# Mutations in an antibody Fv designed against streptococcal Spx

The target is the regulatory protein Spx from Streptococcus: MIDLYLSKNNHRNQLLLEFFQNYGIEVSCHSISEMTRDKLIEMMSYSSDCFEFLSPNLLRFKNRDNLRLTDFIEMILKNPELTIRLPLAVSNKRVYPNLNFEEARALLPRDTKQLIYMEQTHYLSS

The starting Fv, with heavy (HC) and light (LC) chains each numbered sequentially: VH: QVQLVQSGAEVKKPGASVKVSCKASGYTFTDNEIHWVRQAPGQGLEWMGYIDPKNGYTKYNEKFKGKATMTSDTSASTAYMELSSLRSDDTAVYYCARDRLLRPGYDYWGQGTTVTVSS VL: DIVMTQSPSTLSASVGDRVTITCKASQSIEIVLAWYQQKPGKAPKLLISDADNLESGVPSRFSGSGSGTEFTLTISSLQPDDFATYFCQQGLSDPMTFGQGTKLEIK

The predicted pose of the binder on its target:
């Protein structure tokens, strides 16, 4: 099961969903507006540096001496479409920000990846 | 409507100090950082630092540490920048600008305060 | 410090021309770049944030593009009101830094 938070780019979202669907991968789709405090804290626990999945313009907050974690979390959740790199996948205690197709392929089970390789080899030989 | 109104032009002698004010209106003053940017005559823009009025936190460009002091008065919705030990090369227009929390970019600027330092 | 380099420094153009101004960063700033317009004696005006986000009230003839280290501001059909100096600014890393400016003049 993959938790997928969609971007504003509907075409890219559709291509990603079709990719997972074509290989029978169960995906739980979410609007980024559904992001909760608990889920954000969970994602932070998976990453050694949460700024990897946050917008780069938040890097200026990394060195703030007086910024409380609760204030930072509230800031992120106020407009998560601007503060979180989308589309974003969460799977197997890992966060995949700004998900691309190479990373989407890596999320497939080993057996499924072997099937894709065999199909590509058949295509090239025909 | 958001507005930043700065104090008037100043003429100072070398060694003096000046305190420029920036009064904010049309928004909640503590919601946004106030950045200070200078522009020497005929020159480009140079970032000096900012203050977060919510908690008084400041960050300075290393070039202006010891030269500039940024403060705010939340009850007056006003940010201040004091320049000390003025020299002739401190002659410039000094702007305050509102930085947005979630999409950086200075969306509102003060009209500028000209500081002239001459003997 | 991240150095922002604009080109050209001065650009002469006529009303109706398509104009492109380039801004290069000394290291990746991803998309954290703003464009400003400044007229003589006036404060800068924000045109574009996040490399390509057109600010409210800015004419649609303005557009921005780029990511990483190379960015462009384009004016699709130059108007008399567009003769000004243009600055790019990175907002990723302190100190915030501006390009040196591009003066757009009447040809």
């Amino acid at each position: 099961m993959i938790d997928l938070y969609l971007s504003k780019n509907n075409h890219r979202n559709q291509l990603l969903l079709e990719f997972f669907q074509n290989y029978g991968i169960e995906v739980s789709c979410h609007s980024i507006s559904e992001m909760t405090r608990d889920k954000l804290i969970e994602m932070m626990s998976y990453s050694s540096d949460c700024f990897e999945f946050l917008s780069p313009n938040l890097l200026r907050f990394k060195n703030r001496d007086n910024l409380r974690l609760t204030d930072f979390i509230e800031m992120i959740l106020k407009n998560p479409e601007l503060t979180i790199r989308l589309p974003l996948a969460v799977s197997n205690k890992r966060v995949y920000p700004n998900l691309n197709f190479e990373e989407a392929r890596a999320l497939l089970p080993r057996d499924t990846k072997q099937l894709i390789y065999m199909e590509q080899t058949h295509y090239l030989s025909s | 409507q958001v507005q930043l109104v700065q104090s008037g032009a100043e003429v100072k002698k070398p060694g003096a100090s000046v305190k420029v004010s920036c009064k904010a209106s049309g928004y909640t003053f503590t919601d946004n950082e106030i950045h200070w940017v200078r522009q020497a005559p005929g020159q480009g823009l140079e970032w000096m630092g900012y203050i977060d009025p919510k908690n008084g936190y400041t960050k300075y460009n290393e070039k202006f540490k010891g030269k500039a002091t940024m403060t705010s008065d939340t009850s007056a919705s006003t940010a201040y920048m004091e320049l000390s030990s003025l020299r002739s090369d401190d002659t410039a227009v000094y702007y305050c600008a509102r930085d947005r929390l979630l999409r950086p970019g200075y969306d509102y600027w003060g009209q500028g305060t000209t500081v002239t330092v001459s003997s | 410090d991240i150095v922002m380099t604009q080109s050209p420094s001065t650009l002469s153009a006529s009303v109706g021309d398509r104009v492109t101004i380039t801004c290069k960063a000394s290291q990746s700033i991803e998309i954290v770049l703003a464009w400003y317009q400044q007229k003589p004696g006036k404060a800068p005006k924000l045109l574009i944030s996040d490399a390509d986000n057109l600010e409210s009230g800015v004419p649609s003839r303005f557009s921005g593009s780029g990511s990483g280290t190379e960015f462009t501001l384009t004016i699709s059909s130059l108007q008399p009101d567009d003769f000004a100096t243009y600055f790019c600014q990175q907002g990723l890393s302190d100190p915030m830094t501006f390009g040196q400016g591009t003066k757009l003049e009447i040809k």

All structures and changes in binding described here are computed predictions, not measurements.

(1) The first mutant is LC Glu30→Ile, in CDR-L1, where the glutamate lies against Spx Pro56. The predicted effect is negative, and the starting design remains the template. The mutant cannot be placed reliably on Spx, so its contacts offer no explanation.

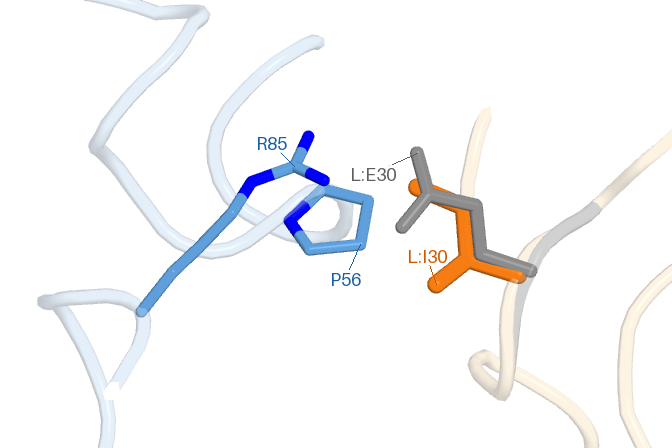
LC Glu30→Ile, overlaid on the template's pose near Spx Pro56 and Arg85, with the old side chain gray, the new one orange and target residues blue. Here and below, any dashes link polar atoms that lie close in one sampled model; a bond that most other predictions lack is treated as absent in the text.

(2) HC Glu33→Gln + HC Tyr57→Trp alters two partners of Spx Arg64: the CDR-H1 glutamate forms a salt bridge with it, and the CDR-H2 tyrosine rests against it. The pair is expected to reduce affinity. No dependable binding mode emerges. Removing the charge opposite the arginine is a plausible cause, but this mutant cannot separate the two mutations.

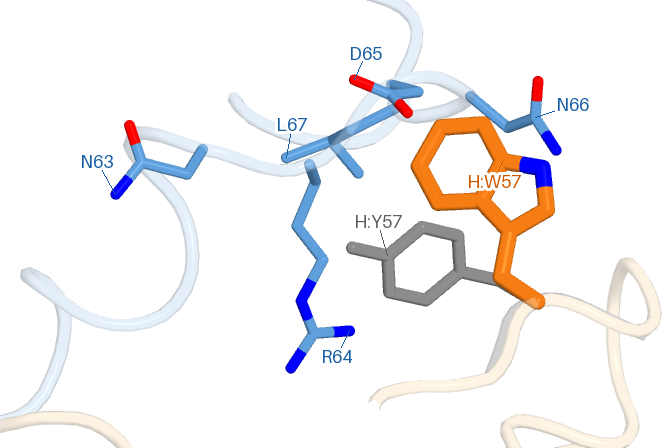
HC Tyr57→Trp, overlaid on the template's pose, with Spx Asn63 through Leu67.

(3) HC Pro104→Ala replaces a CDR-H3 proline that contacts Spx Asn57 and Arg60. The predicted effect is strongly positive, and this mutant becomes the template. Spx Asn57 gains a backbone hydrogen bond with HC Ala104 and a hydrogen bond with LC Asp50. Backbone bonds from HC Arg100 to Spx Arg60 and from HC Leu102 to Spx Asn57 are lost, as is the contact of HC Leu101 with Spx Met75. Unlike proline, alanine has a backbone NH and no constraining ring, which probably lets the loop engage Asn57 more favorably.

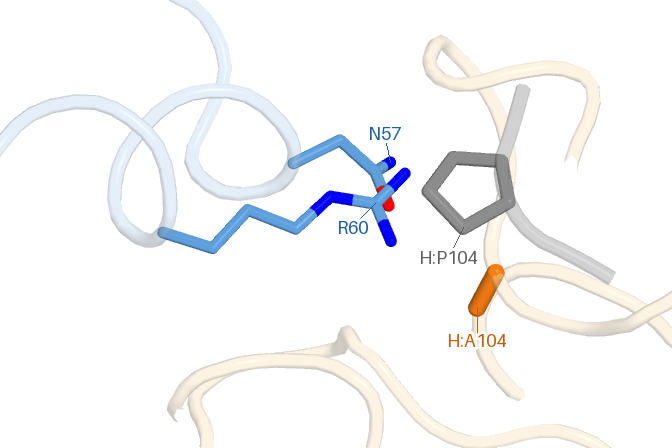
HC Pro104→Ala beside Spx Asn57 and Arg60.

(4) The next mutant is HC Leu102→Ser + LC Glu30→Tyr. The CDR-H3 leucine sits among Spx Met75, Asn79, Leu82 and Thr83, while the glutamate touches Spx Pro56 and, in this template, forms a salt bridge with Spx Arg85. Together the mutations are expected to hurt considerably. The modelled complex is uncertain, but losing either the nonpolar bulk or the charge pair could be responsible.

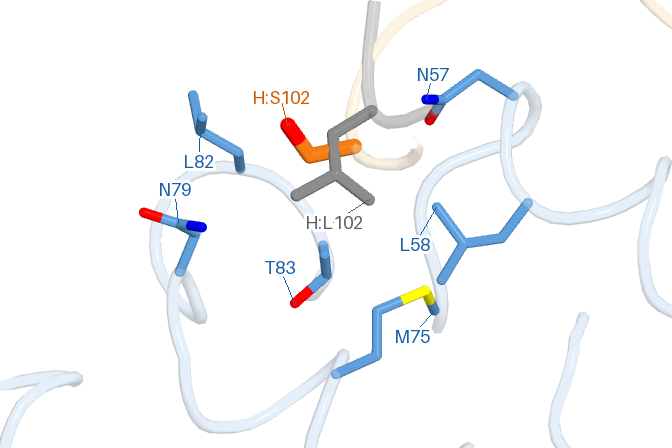
HC Leu102→Ser with Spx Asn57, Leu58, Met75, Asn79, Leu82 and Thr83.

(5) HC Asn32→Tyr enlarges a CDR-H1 residue that has no persistent contact with Spx. The predicted effect is neutral, and the template is kept. HC Leu102 regains its backbone bond to Spx Asn57 and loses contact with Spx Met75. The tyrosine itself finds no steady partner, which likely explains why it matters little.

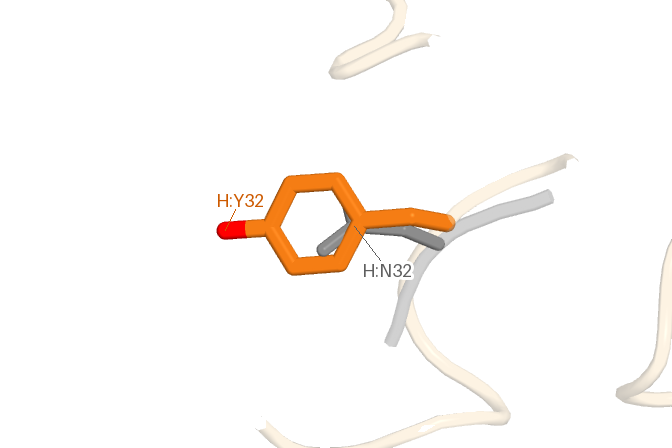
HC Asn32→Tyr, with no Spx residue close enough to be drawn.

(6) LC Glu30→Thr changes only the glutamate that meets Spx Pro56 and Arg85. A large reduction in affinity is expected. Threonine merely grazes Spx Pro56 and Leu59. A new salt bridge from HC Asp31 to Spx Lys78 and the restored backbone bond from HC Leu102 to Spx Asn57 do not compensate. With isoleucine also unfavorable, the position appears to need glutamate's reach and negative charge.

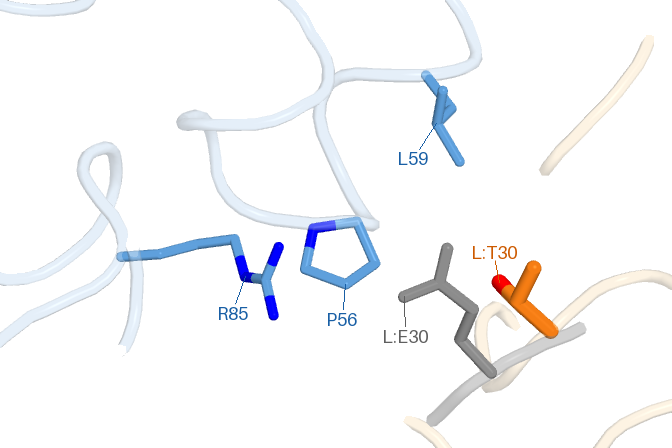
LC Glu30→Thr near Spx Pro56, Leu59 and Arg85.

(7) HC Leu101→Pro alters a CDR-H3 residue that leans on Spx Phe61 and makes a backbone hydrogen bond to Spx Arg60. The predicted effect is strongly negative. The contacts do not account for it: proline keeps both interactions and takes over Spx Met75 from HC Leu102, while HC Arg100 and Leu102 recover their backbone bonds. One possibility is that the ring strains the loop.

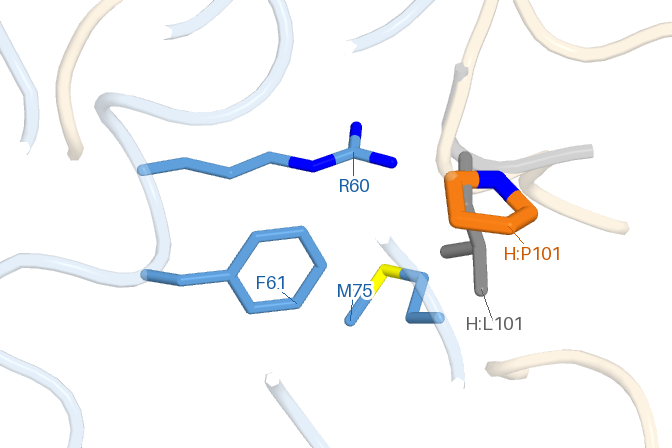
HC Leu101→Pro with Spx Arg60, Phe61 and Met75.

(8) HC Tyr57→Trp is now tested alone, in a template where the tyrosine lies against Spx Asn66. Affinity is expected to stay about the same, and the mutation is not retained. Tryptophan covers the same residue, suggesting that either aromatic ring serves. Elsewhere, HC Glu33 adds a salt bridge to Spx Arg60 and HC Leu102 leaves Spx Met75. This points to HC Glu33→Gln as the liability in mutant 2, although the templates differ.

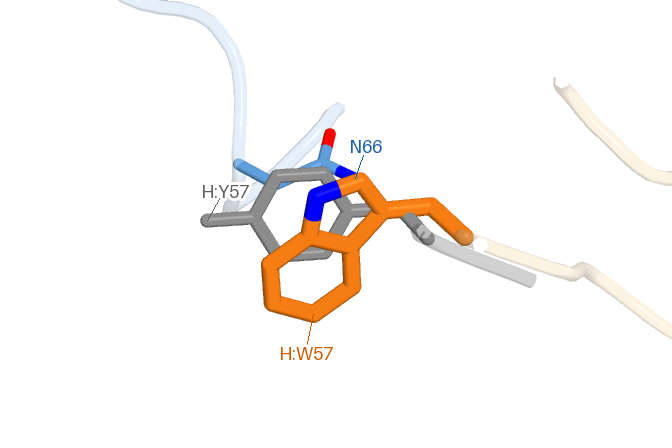
HC Tyr57→Trp beside Spx Asn66.

(9) HC Asp99→Tyr + LC Gly91→Glu changes the surroundings of Spx Arg60, which forms a salt bridge with the CDR-H3 aspartate and only brushes the CDR-L3 glycine. The pair is expected neither to help nor to hurt, so the template stands. The tyrosine and HC Tyr50 both settle against Arg60, while the new glutamate hardly reaches it. HC Tyr50 loses its packing with Spx Arg64, HC Leu101 trades its backbone bond for contact with Spx Leu58, and HC Leu102 loses Spx Met75. A new salt bridge from HC Glu33 to Spx Arg60 may replace the one removed.

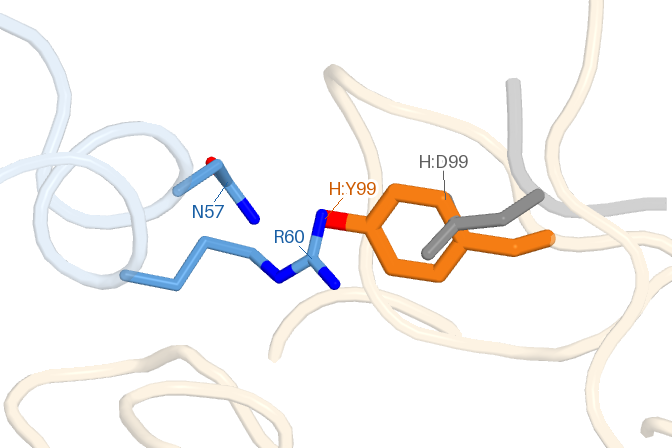
HC Asp99→Tyr with Spx Asn57 and Arg60.

(10) LC Ile31→Thr puts a smaller, polar side chain at a CDR-L1 position in marginal contact with Spx Pro56. The predicted effect is negligible, and isoleucine stays. Although HC Asp31 gains a salt bridge to Spx Lys78, threonine remains just as peripheral, so there is probably little packing to lose.

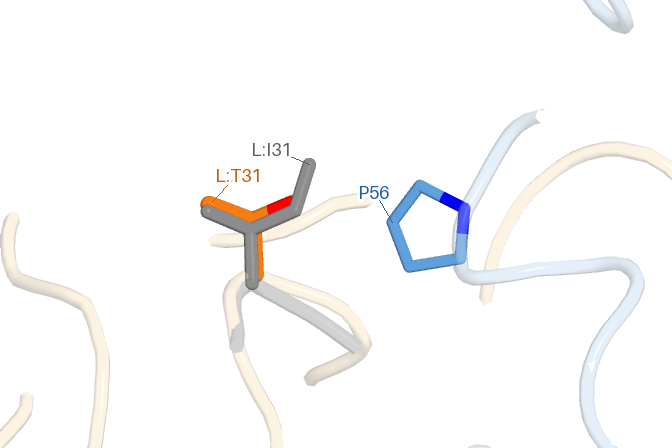
LC Ile31→Thr near Spx Pro56.

(11) LC Val32→Glu replaces the adjacent valine, which fits against Spx Pro56 and Asn57. This mutation is expected to reduce affinity sharply. No trustworthy pose is obtained. A longer, charged side chain is probably hard to accommodate where a compact, nonpolar one meets the proline ring.

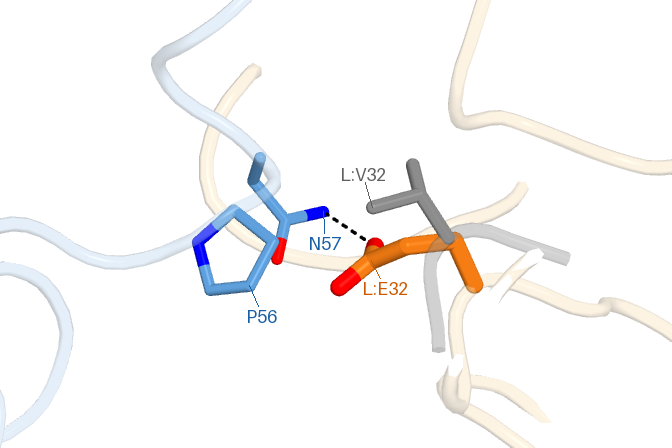
LC Val32→Glu with Spx Pro56 and Asn57.

(12) LC Ile31→Tyr returns to the isoleucine that just reaches Spx Pro56. It is expected to enhance affinity, and joins HC Ala104 in the template. The tyrosine packs against Pro56, and HC Glu33 gains a salt bridge to Spx Arg60, while HC Leu101 loses its hold on Spx Arg60 and Phe61. Aromatic rings pair well with proline, a likely source of the gain that threonine could not supply.

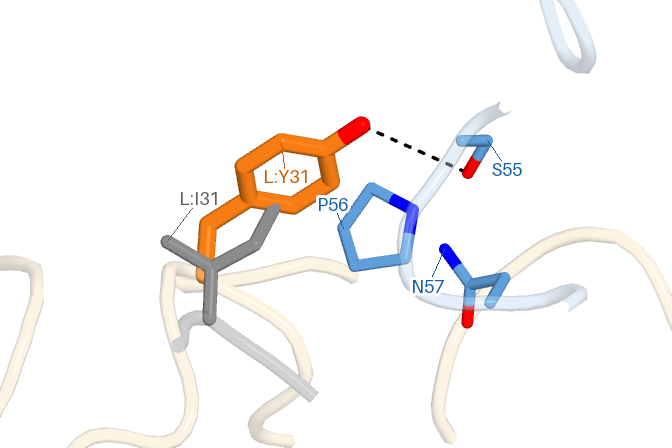
LC Ile31→Tyr beside Spx Ser55, Pro56 and Asn57.

(13) HC Glu33→Asp + LC Pro95→Val shortens the acid that now bridges to Spx Arg60 and Arg64, and replaces a CDR-L3 proline with no lasting target contact. The predicted effect is positive, and both mutations enter the template. Aspartate keeps only the Arg64 salt bridge, and valine makes no steady contact. HC Asn55 gains a hydrogen bond to the backbone of Spx Asn66, and HC Leu101 recovers Spx Arg60 and Phe61. The shorter acid may let the heavy chain seat better, or valine may relax CDR-L3; neither can be credited alone.

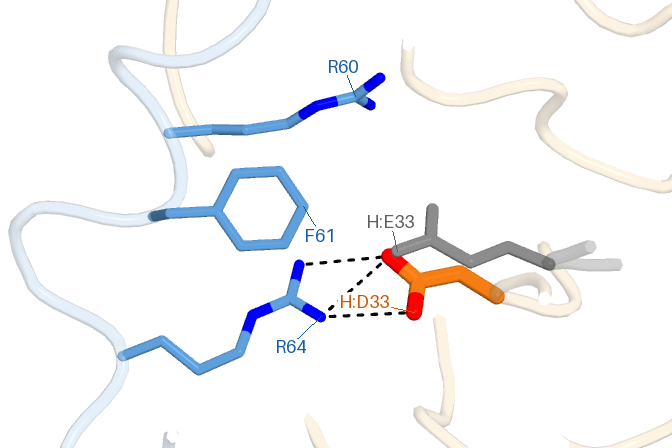
HC Glu33→Asp with Spx Arg60, Phe61 and Arg64.

(14) LC Met96→Val shortens a CDR-L3 side chain that lies along Spx Arg60. Predicted affinity is essentially unchanged, and methionine is kept. Valine has no stable contact with Spx, but HC Leu101 now packs against Arg60, which may offset the loss.

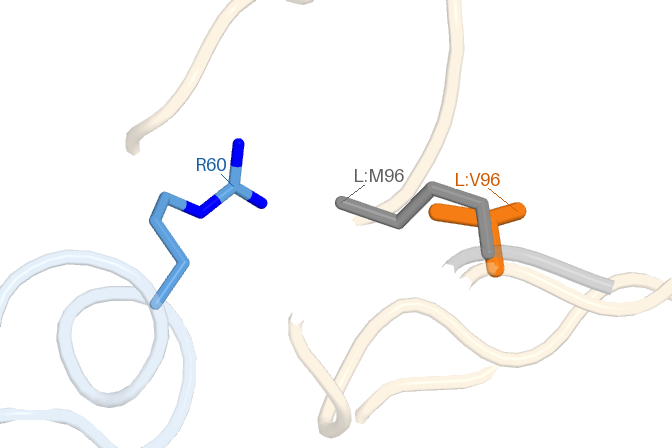
LC Met96→Val near Spx Arg60.

The best design carries HC Glu33→Asp + HC Pro104→Ala + LC Ile31→Tyr + LC Pro95→Val. Its interface is modelled with confidence, and it is predicted to bind far better than the starting Fv.

Final sequence: VH: QVQLVQSGAEVKKPGASVKVSCKASGYTFTDNDIHWVRQAPGQGLEWMGYIDPKNGYTKYNEKFKGKATMTSDTSASTAYMELSSLRSDDTAVYYCARDRLLRAGYDYWGQGTTVTVSS VL: DIVMTQSPSTLSASVGDRVTITCKASQSIEYVLAWYQQKPGKAPKLLISDADNLESGVPSRFSGSGSGTEFTLTISSLQPDDFATYFCQQGLSDVMTFGQGTKLEIK

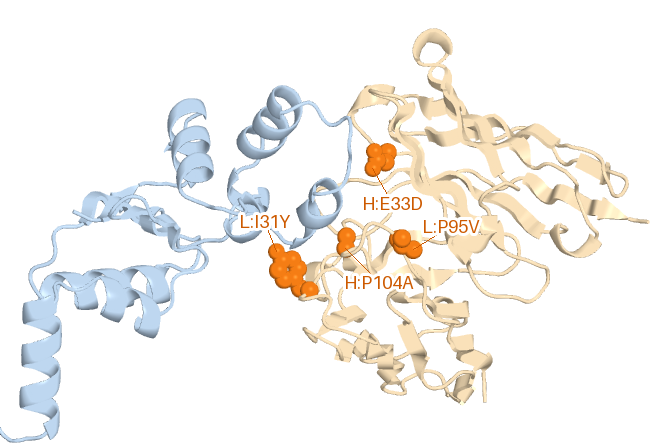
The final complex, with Spx pale blue, the Fv pale orange and side chains that differ from the start as orange spheres.

The predictions favor a binder that meets the arginines of Spx with acids: HC Asp33 and Asp52 at Arg64, HC Asp99 at Arg60, and LC Glu30 at Arg85. Every mutant replacing LC Glu30 is unfavorable, whereas the Arg60 site tolerates some rearrangement. HC Tyr50 and an aromatic residue at HC 57 supply packing around Spx Arg64 and Asn66.

Around Spx Pro56, they favor aromatic and nonpolar side chains, namely LC Tyr31, Val32 and Leu92. Spx Asn57 is best served by hydrogen bonds with LC Asp50 and the backbone of HC Ala104. HC Leu101 covers Spx Phe61, and HC Leu102 covers the patch of Spx Met75, Asn79, Leu82 and Thr83.

The predictions disfavor proline at HC 101 or 104 and glutamate at LC 32. Removing the charge at HC 33 or the nonpolar bulk at HC 102 also looks unfavorable, though that evidence comes only from paired mutations.